Side-chain replacements in a nanobody against a DUF1905 protein

The starting design was a 119-residue nanobody (VHH) that could not be placed with confidence on its target, a bacterial DUF1905 domain-containing protein. Nothing was measured in a lab: every structure and every effect was a computed prediction.

Target sequence: MLELNFEAELVEWRGPAPFFFAPIPSDCTGDIRAAAKLASYGWGVIPVTATIDGVAFTTSLFPKDGNYLLPLKVAVRKRHGITVGDRLSIGMSIVPLAV

Starting design: EVQLVESGGGVVQPGGSLRLSCAASGFPIFLNIMSWVRQAPGKGPEWVSSILVSVDEKMYADSVKGRFTISRDNSKNTLYLQMNSLRPEDTALYYCAKDQFEKGITFRSSQGTLVTVSS

Modelled complex:
């Protein structure tokens, strides 16, 4: 299990559907890639558990330009009034493959 | 390797209902954002609905909100679109897609399933 704590500025994906992400710092990328080989089905999709201000959620990481983004669900954003450009303190663990 | 196969389209009268299916293979839908997109004849693609499957977060275009429901069955690796109260303007070729967060929706099938709503 890999555990990370980092700060990130919230960004909006500007596609047809509004989704919001916390970019994971590039100095975490090597550890994430190593963990991905053990935690993924060979597809490159990395399941994680994240915690922001006491709210835990699960999702998957998405690669971007050699690094990763953490998707942030609407419940977390609404609870804290989070908008684009806000900085967040994030705890994250990479979850082993489900049994 | 990655395949998406849509089904469930057909001809229906206004006010009718259809349920579209999208069977995915080559990747687990649980760990992805999945979308429905439609394209009416002579028009560009129009986003309909998306689901961030792992957290069950759903989004709808205003034009379908309240009438369409996106869902999934993770054990069958299948995405669904329940379409109720259909209108002539819902006539289109419907595609499911695996979404790439950075630059929009990645289409994985060129076939889609045709929905025709006419009186």
């Amino acid at each position: 299990m890999l555990e990370l704590n980092f700060e990130a500025e919230l960004v909006e994906w500007r596609g047809p559907a509004p989704f919001f992400f916390a970019p994971i710092p590039s100095d975490c990328t090597g550890d994430i890639r190593a963990a991905a080989k053990l935690a993924s089905y060979g597809w490159g999709v990395i399941p994680v558990t994240a915690t922001i201000d006491g709210v835990a959620f699960t999702t998957s990481l998405f690669p971007k330009d050699g690094n990763y983004l953490l998707p942030l669900k609407v419940a977390v954003r609404k609870r804290h009034g989070i908008t684009v450009g806000d900085r967040l303190s994030i705890g994250m663990s990479i979850v082993p493959l489900a049994v | 390797e990655v395949q998406l196969v849509e089904s469930g389209g057909g001809v229906v009268q206004p006010g009718g209902s259809l349920r579209l299916s999208c069977a995915a293979s080559g990747f687990p839908i649980f760990l992805n954002i999945m979308s429905w997109v439609r394209q009416a004849p002579g028009k560009g693609p129009e986003w309909v609905s998306s689901i961030l499957v792992s957290v069950d977060e759903k989004m709808y275009a205003d034009s379908v909100k309240g009438r369409f429901t996106i869902s999934r069955d993770n054990s069958k690796n299948t995405l669904y679109l329940q379409m109720n109260s259909l209108r002539p303007e819902d006539t289109a070729l419907y595609y499911c897609a695996k979404d790439q967060f950075e630059k929009g929706i990645t289409f994985r099938s060129s076939q889609g399933t045709l929905v025709t709503v006419s009186s």

Numbering runs sequentially along each chain, without an antibody numbering scheme. Each candidate made one replacement in the binder and was compared with the baseline, the best design up to that point.

The first candidate, G104D, changed a glycine in CDR3, the binder's third recognition loop, whose contacts were unknown in the unsettled starting complex. Predicted binding improved, and this became the baseline. D104 made no consistent contact with the target, so the contacts did not explain the gain. Aspartate may have restricted the shapes the loop could adopt.

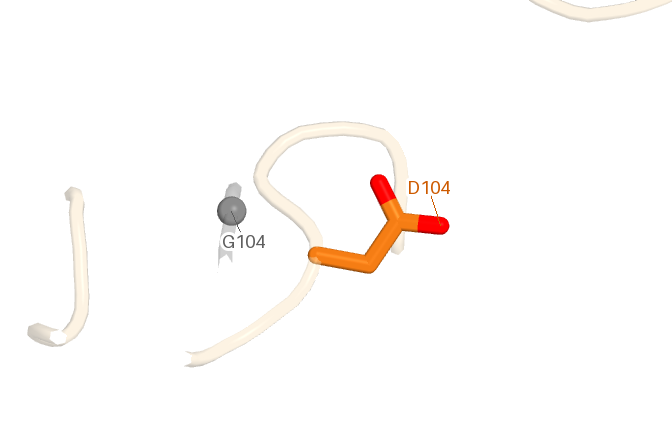
G104D with the old binder laid onto the new pose, the old residue gray and the new orange; target residues, blue in close-ups, are too distant to be drawn. In every panel, a dashed line is a polar contact in that particular model; some don't hold up in repeat predictions, and the text doesn't count them.

E57W replaced a CDR2 glutamate that lay against target F19 and K73, hydrogen-bonded to the backbone of V74 and formed a salt bridge with R77. The modelled interaction got weaker. Tryptophan rested on target F19, P71, L72 and K73, while binder F30 moved from target S60 to W43, binder V55 gained S60, and binder L31 lost V45. The new packing probably did not repay the lost polar bonds.

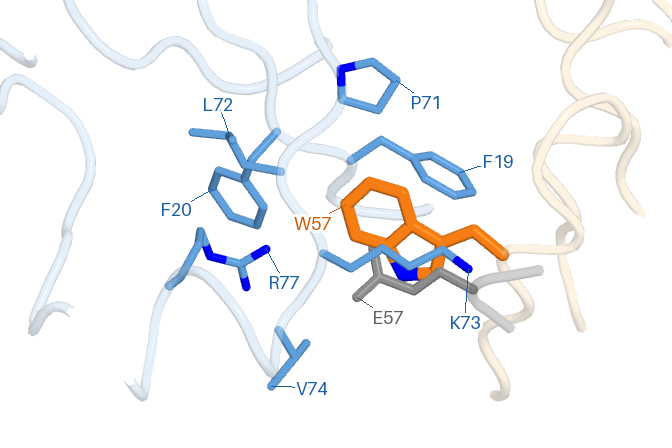
E57W with target F19, P71, L72, K73, V74 and R77.

In CDR3, D99P replaced an aspartate that hydrogen-bonded to target W13. This candidate was predicted to bind far more weakly, and it had no reliable placement. Proline's side chain cannot make that bond, and its ring constrains the backbone, so either effect could have been responsible.

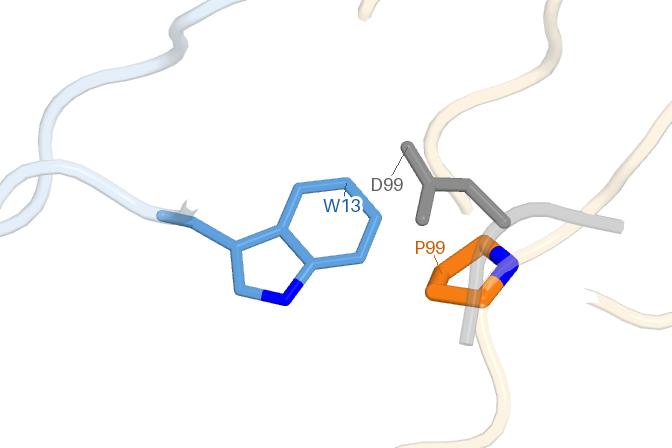
D99P beside target W13.

S54R put arginine at a CDR2 position where serine only grazed target S60 and P71. Predicted binding was sharply reduced. The model gave no trustworthy arrangement of the chains, perhaps because a long, charged side chain could not fit there. Light contact need not mean spare room.

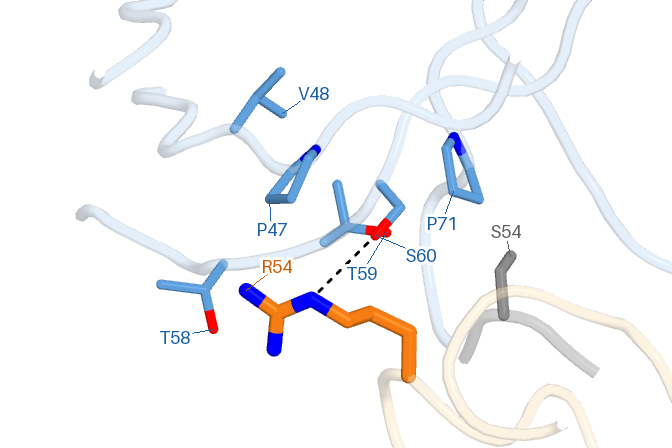
S54R with target P47, V48, T58, T59, S60 and P71.

Binder L52, also in CDR2, nestled against the target's F19, F21 and F62, and L52F exchanged it for another aromatic ring. By the model, the candidate was much less likely to bind. Its position on the target was uncertain, but a plausible reading was that this hydrophobic patch fitted leucine and could not take a larger, rigid ring.

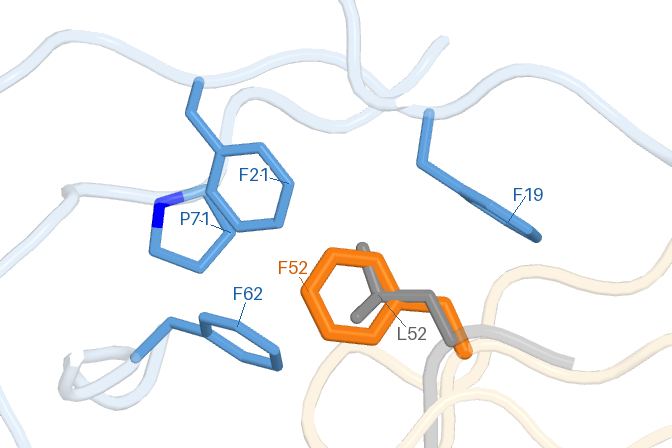
L52F among target F19, F21, F62 and P71.

I33L swapped a CDR1 isoleucine, in contact with target W13, F19 and F62, for its isomer. The modelled interaction became far weaker, leaving no dependable contacts to inspect. Since size and hydrophobicity hardly changed, shape probably mattered: isoleucine branches next to the backbone, and leucine one carbon farther out.

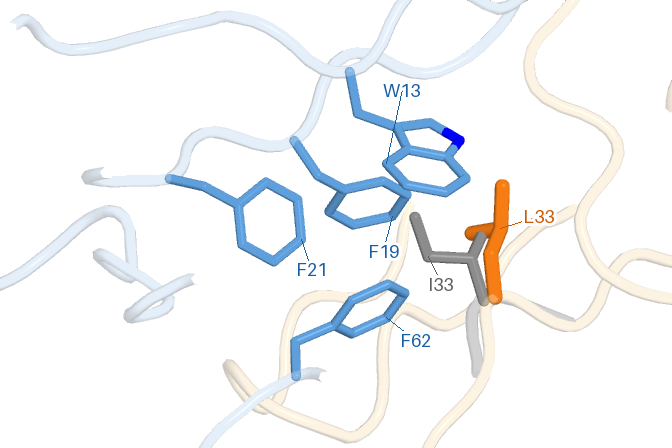
I33L laid onto the earlier design's pose, with target W13, F19, F21 and F62.

E57K reversed the charge of the glutamate that touched target F19 and K73 and bonded to V74 and R77. It was expected to hurt greatly, and the binder could no longer be placed reliably. Lysine cannot accept the backbone hydrogen bond and was probably repelled by target K73 and R77.

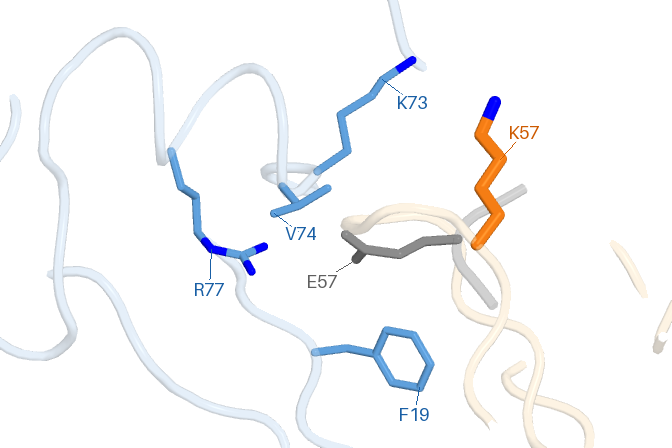
E57K laid onto the earlier design's pose, with target F19, K73, V74 and R77.

F101V shortened a CDR3 side chain whose ring leaned on target W13 and K64. Predicted binding was reduced. With no well-defined complex, the cause remained open, though valine may have given up the ring's contacts without supplying anything in return.

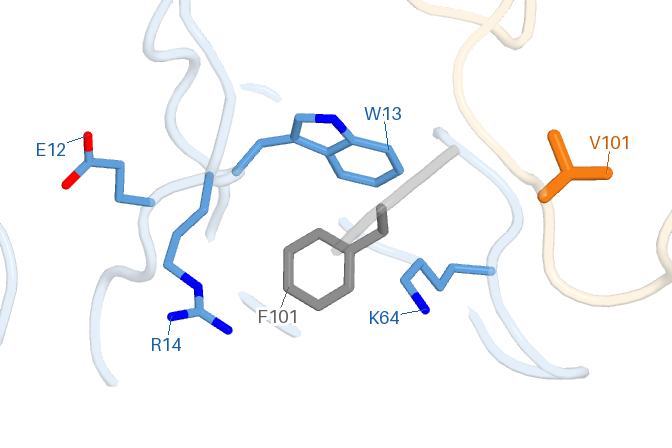
F101V laid onto the earlier design's pose, with target E12, W13, R14 and K64.

F101I put isoleucine in place of the same ring beside target W13 and K64. The candidate was predicted to bind much more weakly, and its placement was unresolved. Hydrophobic character alone apparently could not stand in for the flat ring.

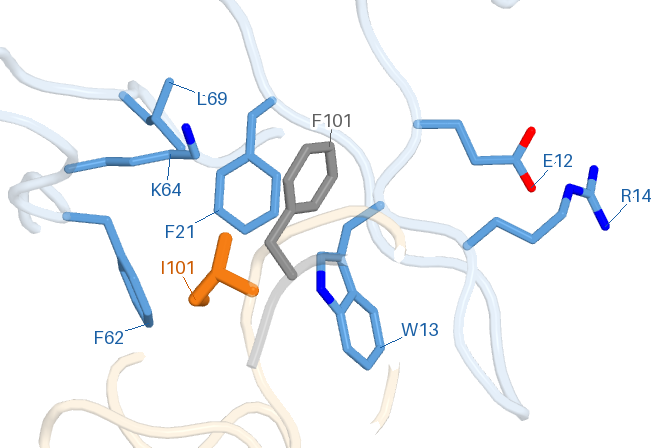
F101I with target E12, W13, R14, F21, F62, K64 and L69.

Back in CDR2, V55H replaced a valine that sat against target P71 and K73. This made binding far less likely, by the model. No clear binding arrangement emerged; histidine, larger and more polar, may have been a poor match for the proline ring and the nonpolar stem of the lysine.

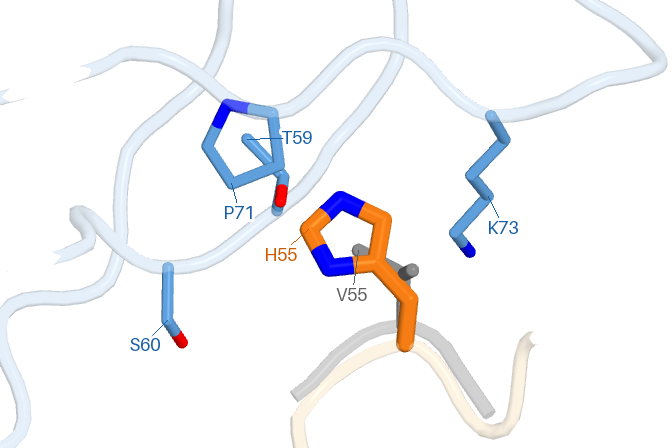
V55H near target T59, S60, P71 and K73.

F101L offered leucine where phenylalanine met target W13 and K64. Predicted binding fell steeply, and the complex was too uncertain to interpret. Leucine branches differently from valine and isoleucine, so branching next to the backbone seemed unlikely to be the whole problem.

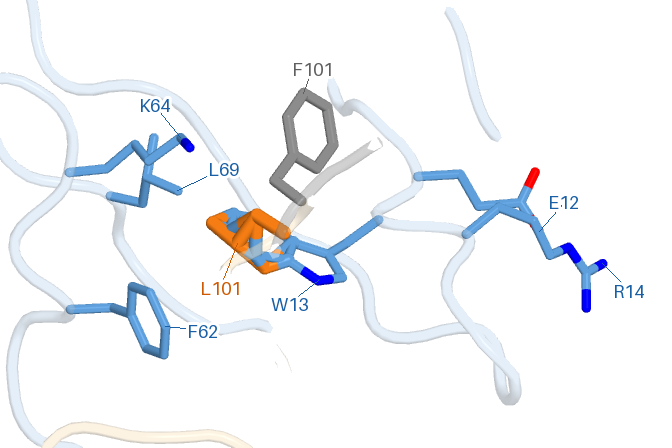
F101L with target E12, W13, R14, F62, K64 and L69.

F101G removed the side chain that lay against target W13 and K64 altogether. This candidate was predicted to bind far more tightly, and the baseline became G104D+F101G. Glycine only brushed target W13, R14 and G15, so added packing did not explain the result. Its small size and backbone freedom may have let CDR3 settle along that target loop. On this reading, the aliphatic residues kept obstructive bulk while lacking the ring's compensating contacts.

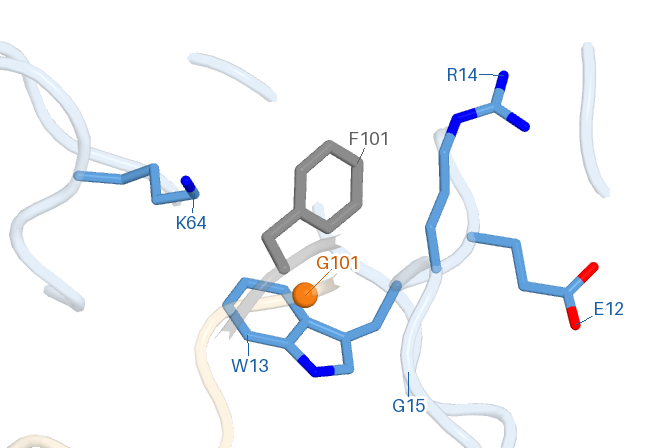
F101G beside target E12, W13, R14, G15 and K64.

E57D shortened the CDR2 glutamate by one carbon. In this baseline it touched target F19 and K73 and hydrogen-bonded to the V74 backbone, without the earlier salt bridge. The modelled interaction weakened. Aspartate kept the same contacts, so they offered no explanation, although its shorter reach may have made their geometry less favorable.

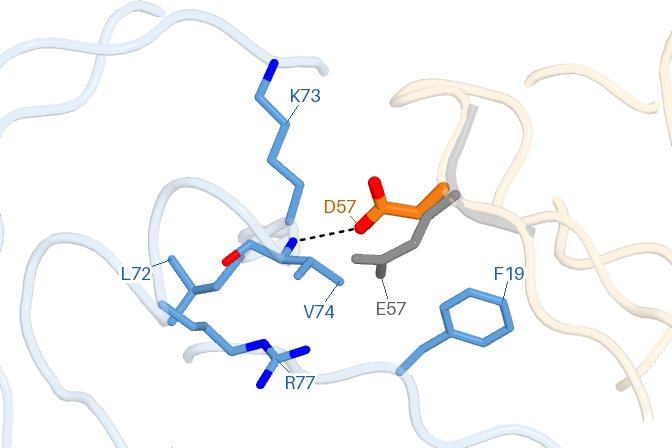
E57D with target F19, L72, K73, V74 and R77.

In CDR1, F27S replaced a phenylalanine that made only glancing contact with target W43. Predicted binding was essentially unchanged, and the baseline kept F27. Serine had no persistent target contact, while binder V55 gained contact with target P71 and binder K103 formed a backbone-to-backbone hydrogen bond with target R14. The ring seemed to contribute little to the interface.

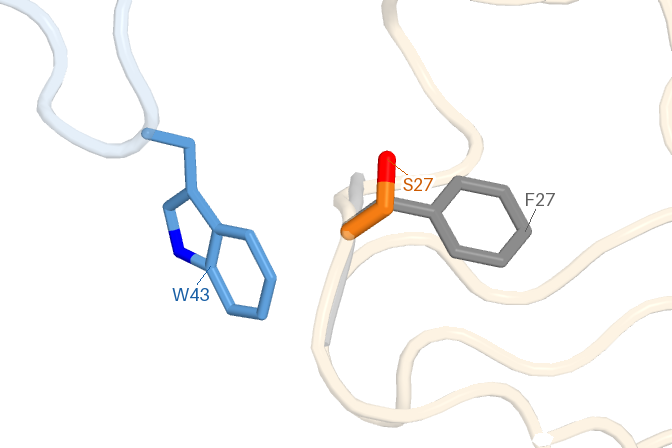
F27S near target W43.

F30V trimmed another CDR1 phenylalanine, this one resting on target V45 and S60. The replacement was expected to help and was carried into the baseline. Valine kept only the V45 contact, but binder L52 now reached target P71, and the backbone of binder V55 hydrogen-bonded to target K73. The smaller side chain may have allowed neighboring CDR2 to seat more closely.

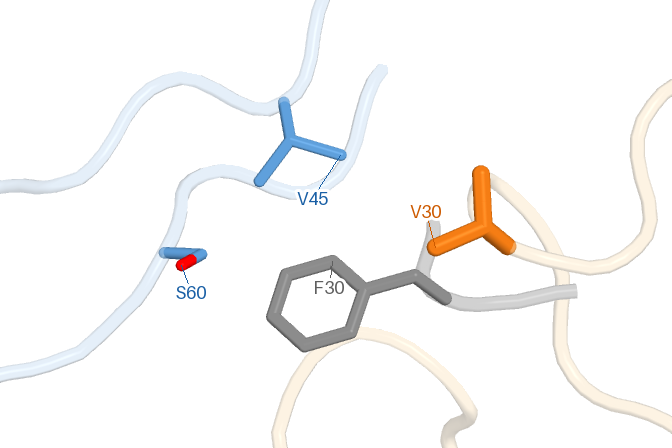
F30V with target V45 and S60.

N32Y enlarged a CDR1 asparagine that lightly touched target F62. Predicted binding was greatly reduced, so N32 stayed. Tyrosine merely skimmed target F62 and P63, and the hydrogen bond from the binder's V55 backbone to target K73 disappeared. The extra bulk probably shifted the binder without adding useful packing.

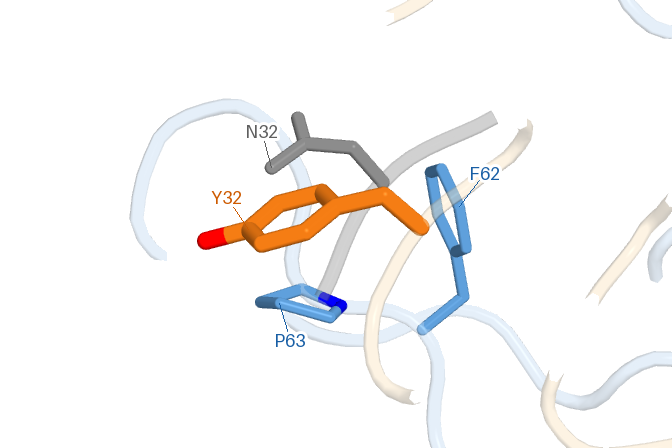
N32Y beside target F62 and P63.

The best design in the series was F30V+F101G+G104D. It was predicted to bind far more tightly than the start, with moderate confidence in its modelled interface.

Final design: EVQLVESGGGVVQPGGSLRLSCAASGFPIVLNIMSWVRQAPGKGPEWVSSILVSVDEKMYADSVKGRFTISRDNSKNTLYLQMNSLRPEDTALYYCAKDQGEKDITFRSSQGTLVTVSS

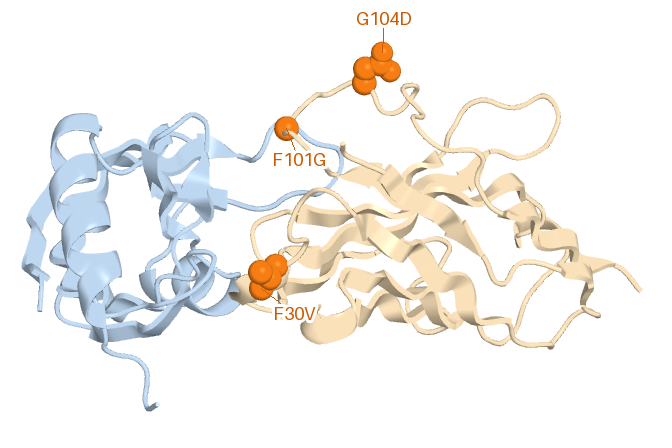
The whole final complex, with the target pale blue, the binder pale orange and the side chains that differ from the start as orange spheres.

Taken together, the predictions favored a closely fitted hydrophobic center, with binder I33 and L52 against target F19, F21 and F62, and I33 also reaching W13. Binder W47, S50, M59 and I105, none of them varied, covered the target loop from P16 to F19. Compact nonpolar residues suited the flanks: binder V30 joined L31 at target V45, and binder V55 met target T59 and K73.

Around that center, the predictions favored glutamate at binder position 57, bonded to the target's V74 backbone, and aspartate at 99, bonded to target W13. The backbones of binder V55, Q100 and K103 added hydrogen bonds to target K73, K64 and R14, respectively, although K103 also brought a like charge near R14. CDR3 fared best with glycine at 101 and aspartate at 104, possibly through loop shape. The replacements to avoid, by the model, were bulkier residues at 32, 52, 54 and 55, leucine at 33, proline at 99, branched aliphatic side chains at 101, and an aromatic, positive or shorter residue at 57.